The binder covers a patch of loops and neighbouring helix surface on YtxJ, a redox-active protein of the bacillithiol system in Bacillales. The binder is a helical miniprotein of 93 residues. All structures and binding effects described here are predicted by computation; none was measured in a laboratory.

Target sequence: MSIQLLKTKEEFTKVLNNEPIFFLLKHSLTCPISATAESEYEQFSQHSEVPCYELFVQDARDLSNQVASDYDVRHQSPQAILFKDQQVAWHDSHGAVTKQRLIKAVE

Starting binder: GIVLLSEEEQIEVMGRYFGVSREDFYKATLEFAQYAAGKSEAEIEAILEEKREELRENPSIPIPEELFDRLVASMSARTREVIPEVEEERRRQ

A model of the two together, with the target as the first chain:
Amino acid sequence: MSIQLLKTKEEFTKVLNNEPIFFLLKHSLTCPISATAESEYEQFSQHSEVPCYELFVQDARDLSNQVASDYDVRHQSPQAILFKDQQVAWHDSHGAVTKQRLIKAVE
Amino acid sequence: GIVLLSEEEQIEVMGRYFGVSREDFYKATLEFAQYAAGKSEAEIEAILEEKREELRENPSIPIPEELFDRLVASMSARTREVIPEVEEERRRQ
Repeated sequence: MSIQLLKTKEEFTKVLNNEPIFFLLKHSLTCPISATAESEYEQFSQHSEVPCYELFVQDARDLSNQVASDYDVRHQSPQAILFKDQQVAWHDSHGAVTKQRLIKAVE
Repeated sequence: GIVLLSEEEQIEVMGRYFGVSREDFYKATLEFAQYAAGKSEAEIEAILEEKREELRENPSIPIPEELFDRLVASMSARTREVIPEVEEERRRQ
């Protein structure tokens, strides 16, 4: 599946309401490690039934901050977050954002 | 002064200490330059410092401080070489 971009809280709320399970990746445009996490996420998404979403921190800072606040998940980037039934089920960050860990998170 | 790393040395250090492949190194360089293009010098310095701190906090294995300083200086110089190319491309569009 292709990764879908989120920029606003309204877009995120629609995903929460329509998807019982999904991933969100926070990608920092100033962090080269985010490029590696993006590559891992792209590989995972190609074979995943779980919808994959992404935000760019520099373009969606209000959304990024609100996700951290609403779900009490300390902001990091890169950071992958699994939402399940409108709650955070799992998250990890930096070099731990790997295809293998994403697969394990949904098992 | 600081002895800068060659492009190949930057790629090697990014791979070894940060887990960033050659392909991702080039992707990240272009992505950063696209974000930085058109900003003031003060803004560019601020986002380069943000990049430095994000890297400092997140190595895969500990990196010697001197090598880290050389890496950051080298990546900053490379970014400054790429920004004008991005700005020129934007003017042609």

The patch runs from target His27, on a strand, through the loop Ser28, Leu29, Thr30 and Cys31, into a helix bearing Pro32, Ile33, Ala35 and Thr36. Target Gln58, Ser77 and His94 lie nearby. Edits always refer to the binder, and each mutant is compared with the parent sequence, the best design so far.

## Mutant 1

Would you expect E50L with N58S to destabilise the binder–target complex?

Result: Yes, the complex is likely much less stable. In the parent sequence, Glu50 on helix 3 rests against target Thr30, and binder Asn58 hydrogen bonds to target His94. Leucine removes a charge, and serine may be too short to reach the histidine. The mutant cannot be placed reliably on the target, so neither explanation is confirmed.

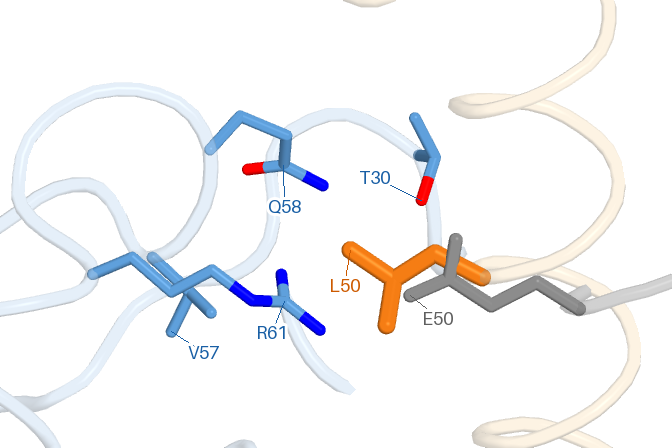
E50L beside target Thr30, Gln58 and Arg61, with the old side chain gray, the new one orange and target residues blue. Each close-up shows one of several predicted models, with close polar atoms joined by dashes; a bond that most other predictions lack is treated as absent in the text.

## Mutant 2

Is this binder improved by M14Y with A28F?

Result: It appears not; predicted binding worsens sharply. Binder Met14 and Ala28 contact target Pro32 from helices 1 and 2. Aromatic rings probably crowd this space, though the mutant yields no trustworthy bound structure to inspect.

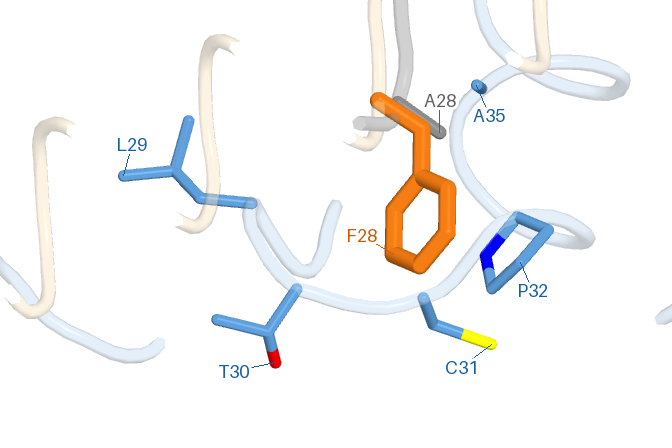
A28F near target Cys31, Pro32 and Ala35.

## Mutant 3

Good or bad for binding: V20E with D24T?

Result: Very bad, by prediction. Val20, in a binder loop, touches target Ile33, while binder Asp24 hydrogen bonds to target Thr36 and Ser39. The new contacts are uncertain, but a charged glutamate is plausibly a poor partner for hydrophobic isoleucine.

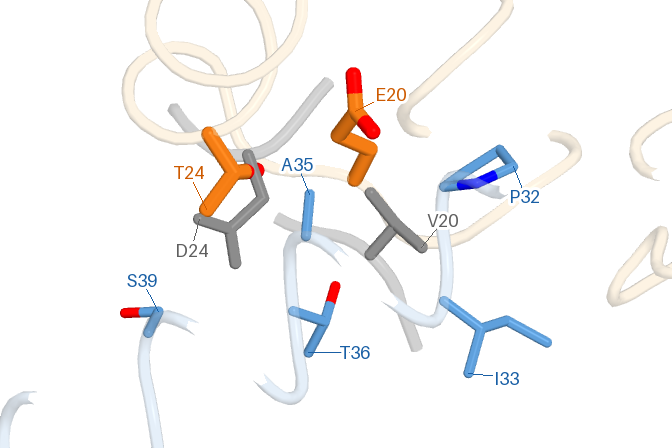
V20E and D24T with target Ile33, Thr36 and Ser39.

## Mutant 4

Would you expect V20S with L55Y to destabilise the complex?

Result: Yes, it is likely destabilised severely. Binder Val20 and Leu55 both cover target Ile33, and the leucine also meets target Pro32. No dependable binding arrangement remains. Serine may supply too little nonpolar surface, or tyrosine too much bulk.

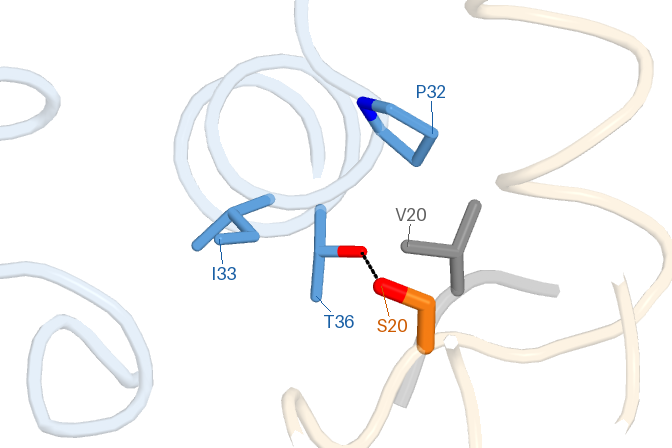
V20S near target Pro32, Ile33 and Thr36.

## Mutant 5

Is this binder improved by F18I with Y35I?

Result: It appears not; computed binding is far worse. Binder Phe18 lies against target Ile33, and binder Tyr35 spans target Leu29, Thr30 and Gln58. The mutant's placement is unclear. Isoleucine is hydrophobic but may lack the reach of these rings.

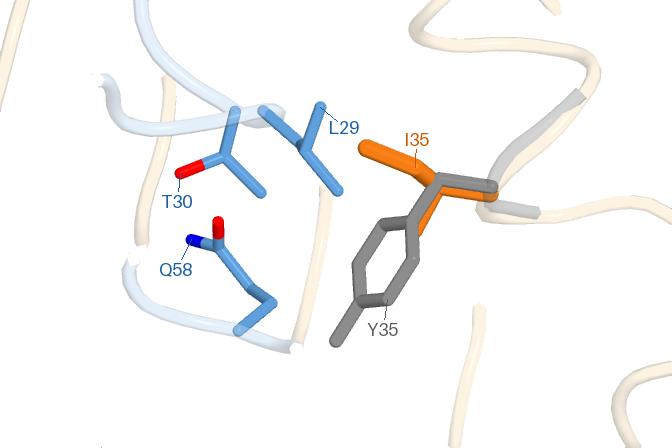
Y35I laid onto the earlier design's pose, with target Leu29, Thr30 and Gln58.

## Mutant 6

Good or bad for binding: A28S with K51R?

Result: Good, by prediction, and both edits enter the parent sequence. Binder Ser28 still touches target Pro32, and binder Arg51 keeps lysine's contacts with target Thr30 and Pro32.

Nearby, binder Val20 gains target Pro32, and binder Ile47 replaces Glu50 and Glu54 in packing against target Thr30. Binder Glu54 also loses its hydrogen bond to the target Cys31 backbone. These mixed changes do not clearly explain the gain.

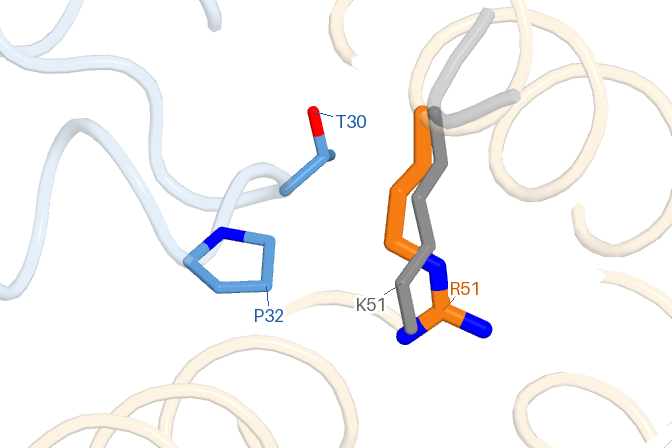
K51R beside target Thr30 and Pro32.

## Mutant 7

Would you expect E31I with R51M to destabilise the complex?

Result: Yes, a large loss of stability is predicted. Binder Glu31 hydrogen bonds to target His27, whereas isoleucine only packs against target Leu29. Methionine at binder position 51 keeps target Thr30 but loses Pro32. The missing hydrogen bond is a plausible cause, although this pair cannot separate the edits.

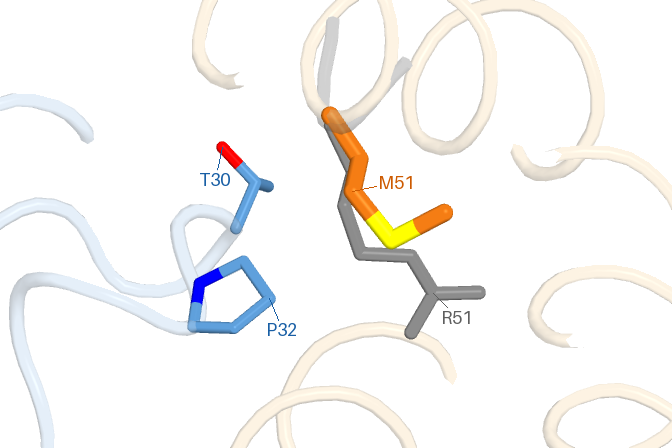
R51M beside target Thr30 and Pro32.

## Mutant 8

Is this binder improved by F32M with S76T?

Result: It appears not; predicted binding hardly changes, and the parent sequence stays. Methionine meets target Thr30 as phenylalanine does, suggesting that a ring is unnecessary here. Binder position 76, on helix 4, makes no lasting target contact with either residue. The salt bridge from binder Lys27 to target Glu42 disappears without evident net cost.

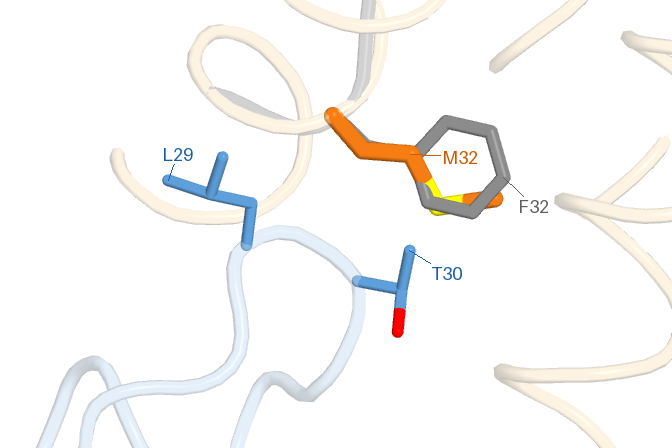
F32M next to target Leu29 and Thr30.

## Mutant 9

Good or bad for binding: E31T with F32R?

Result: Predicted to be very bad. Threonine is probably too short to keep glutamate's bond to target His27, and arginine brings a charge where phenylalanine packs against target Thr30. Without a reliable bound structure, both reasons remain inferences.

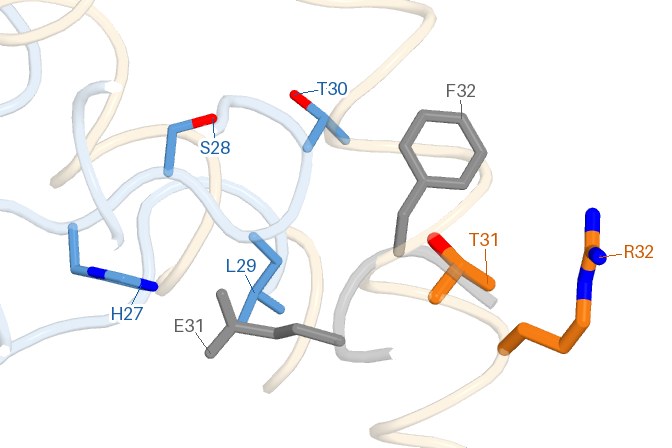
E31T and F32R laid onto the earlier design's pose, with target His27, Leu29 and Thr30.

## Mutant 10

Would you expect S28N with Y35I to destabilise the complex?

Result: Yes, it is likely destabilised. Binder Asn28 keeps target Pro32 and adds hydrogen bonds to the backbone of target Leu29 and Cys31. However, binder Ile35 reaches only target Leu29, giving up Thr30 and Gln58, and the salt bridge to target Glu42 is lost. The tyrosine's broad coverage may be worth more than the added bonds.

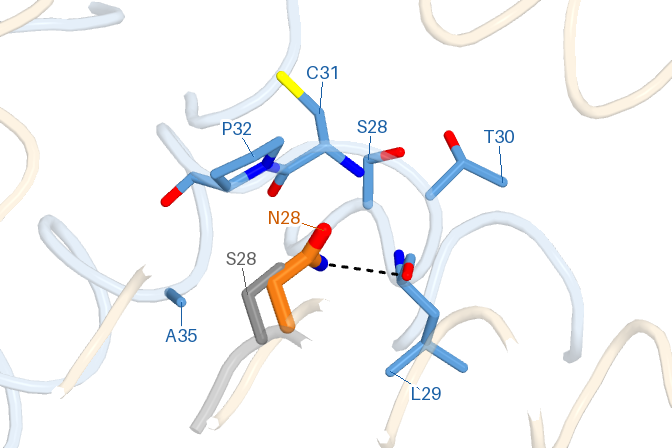
S28N among target Leu29, Cys31 and Pro32.

## Mutant 11

Is this binder improved by F32I with I61G?

Result: It appears so; predicted binding improves, and both edits are carried forward. Binder Ile32 retains target Thr30, while loop position 61 has no persistent target contact before or after. Binder Glu50 and Glu54 pack against target Thr30 again in place of binder Ile47. The bond to the target Cys31 backbone returns, and the salt bridge to target Glu42 goes. A smaller side chain may let helix 3 settle, but the glycine could also contribute.

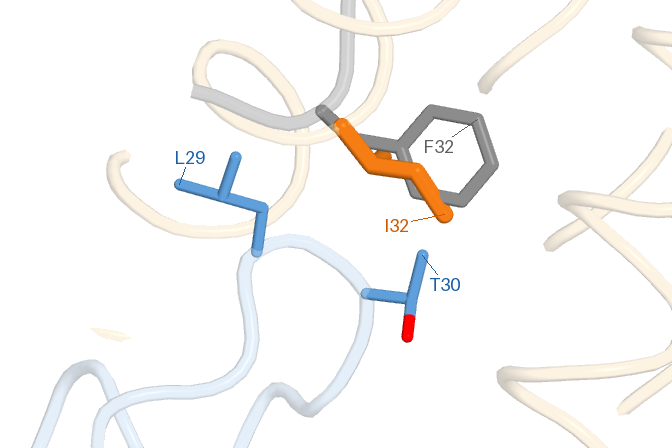
F32I next to target Leu29 and Thr30.

## Mutant 12

Good or bad for binding: D24F with E31T?

Result: Bad, as modelled. Phenylalanine lies on target Ala35, Thr36 and Ser39 without aspartate's hydrogen bonds. Threonine keeps target Leu29 but loses His27. Both edits give up polar contacts, so either could be responsible.

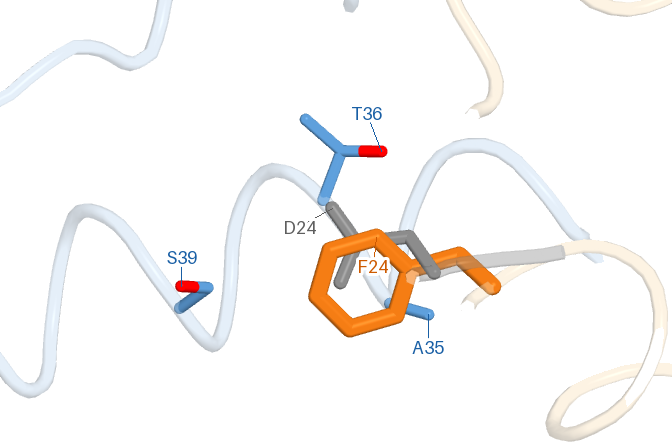
D24F by target Ala35, Thr36 and Ser39.

## Mutant 13

Would you expect I32D with L55V to destabilise the complex?

Result: Yes, it is likely far less stable. Binder Ile32 and Leu55 give nonpolar cover to target Thr30 and Pro32, respectively, and the mutant finds no convincing fit. Burying aspartate is probably costly, and valine may fall short of the proline.

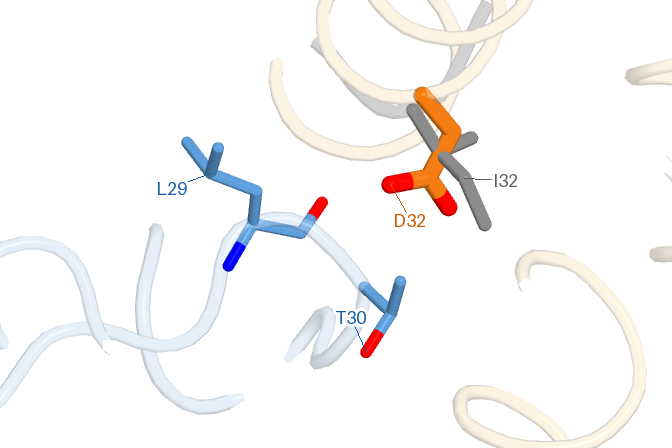
I32D laid onto the earlier design's pose, with target Leu29 and Thr30.

## Mutant 14

Is this binder improved by D24P with P59Q?

Result: It appears so; computed binding is better, and both edits join the parent sequence. Binder Pro24 keeps the packing against target Ala35 and Thr36 but forfeits the hydrogen bonds to Thr36 and Ser39. Neither residue at binder loop position 59 steadily touches the target. Its neighbour Asn58, though, gains a hydrogen bond to the target Ser77 backbone, while binder Glu31 loses packing against target His27.

Proline is often tolerated near the start of a helix, and removing one from the loop may let binder Asn58 shift. Either edit could account for the gain.

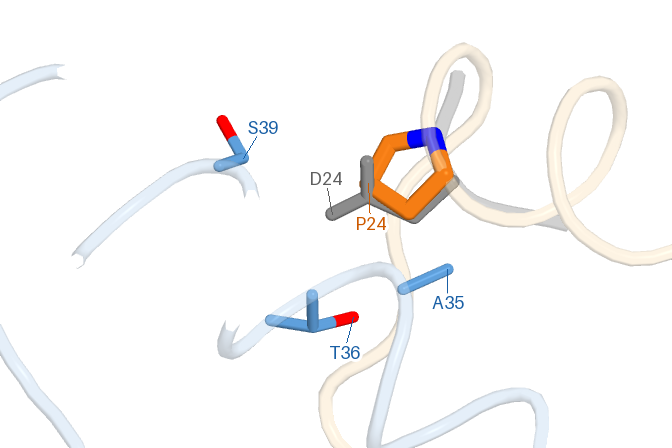
D24P by target Ala35, Thr36 and Ser39.

## Mutant 15

Good or bad for binding: K27R with S28R?

Result: Very bad, according to the prediction. Binder Lys27 only grazes target Glu38, whereas binder Ser28 sits against target Pro32. The mutant's contacts are unresolved, but crowding at binder position 28 would also fit the outcome with phenylalanine in mutant 2.

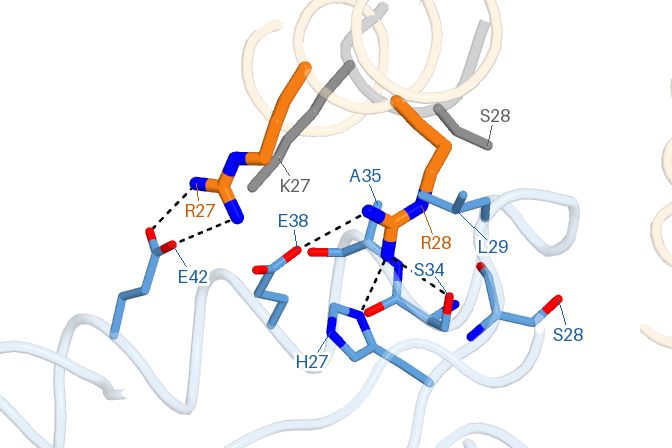
K27R and S28R with target Leu29, Ala35, Glu38 and Glu42.

## Mutant 16

Would you expect P24D with R51M to destabilise the complex?

Result: No, stability likely stays about the same, and neither edit is kept. Aspartate restores the hydrogen bonds to target Thr36 and Ser39. Methionine holds target Pro32 but loses Thr30, amid gains and losses nearby. Its tolerance here points toward E31I as the main problem in mutant 7, although the backgrounds differ.

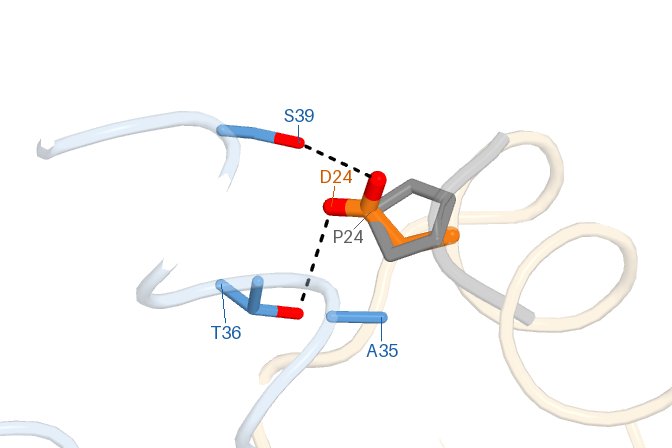
P24D by target Ala35, Thr36 and Ser39.

## Mutant 17

Is this binder improved by Y35Q with L55F?

Result: It appears not; expected binding falls steeply. Glutamine removes the ring covering target Leu29, Thr30 and Gln58, and phenylalanine may overfill leucine's place beside target Pro32. No reliable complex emerges to show which matters more.

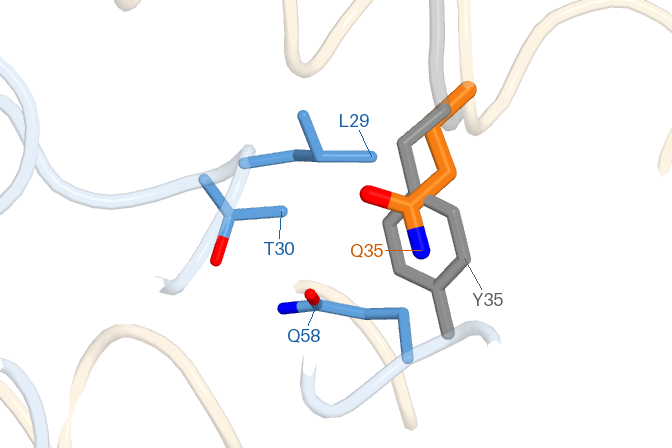
Y35Q near target Leu29, Thr30 and Gln58.

## Mutant 18

Good or bad for binding: Q10M with P24D?

Result: Neither, by prediction, so the parent sequence stands. Binder position 10 makes no steady target contact either way. Aspartate again bonds to target Thr36 and Ser39, and binder Glu31 regains packing against target His27. Since reversing the proline again makes little difference, P59Q may explain the gain in mutant 14, though it is never tested alone.

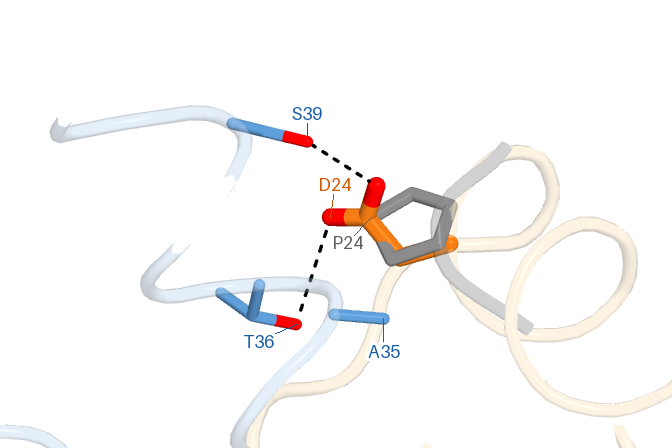
P24D with target Ala35, Thr36 and Ser39.

## What the target wants

The best design is mutant 14, predicted to bind far better than the start. It carries D24P, A28S, F32I, K51R, P59Q and I61G.

Final binder: GIVLLSEEEQIEVMGRYFGVSREPFYKSTLEIAQYAAGKSEAEIEAILEERREELRENQSGPIPEELFDRLVASMSARTREVIPEVEEERRRQ

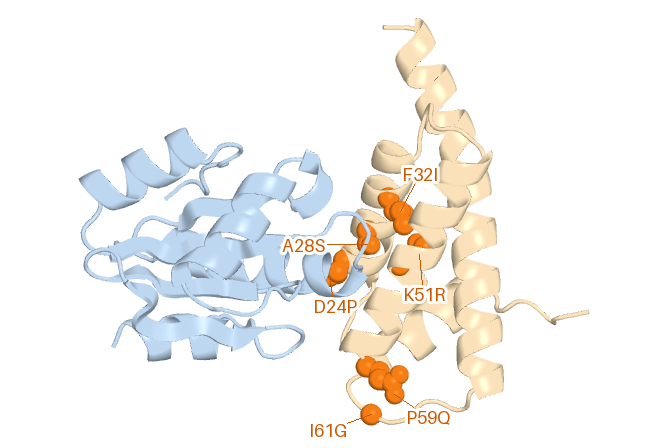
The final complex, with the target pale blue, the binder pale orange and side chains that differ from the start as orange spheres.

Because every mutant pairs two edits, preferences at single positions are inferred. The predictions favor nonpolar cover over target Pro32 and Ile33, supplied by binder Met14, Phe18, Val20 and Leu55, with a small residue such as serine at position 28. Along the target loop, they favor tyrosine at binder position 35 and a nonpolar side chain such as isoleucine at 32. Binder position 51 suits a long side chain such as arginine, and 24 accepts proline or aspartate.

The favored polar contacts join binder Glu31 to target His27, binder Glu50 to target Gln58, and binder Asn58 to the target Ser77 backbone. Binder Glu54, never edited, bonds to target Ser28, Thr30, Ser77 and the Cys31 backbone.

On the binder, the predictions argue against charge at position 32, polar residues at 20, bulk at 28, shortening Glu31, and replacing Tyr35 or Leu55. They favor preserving this close fit over simply adding hydrogen bonds.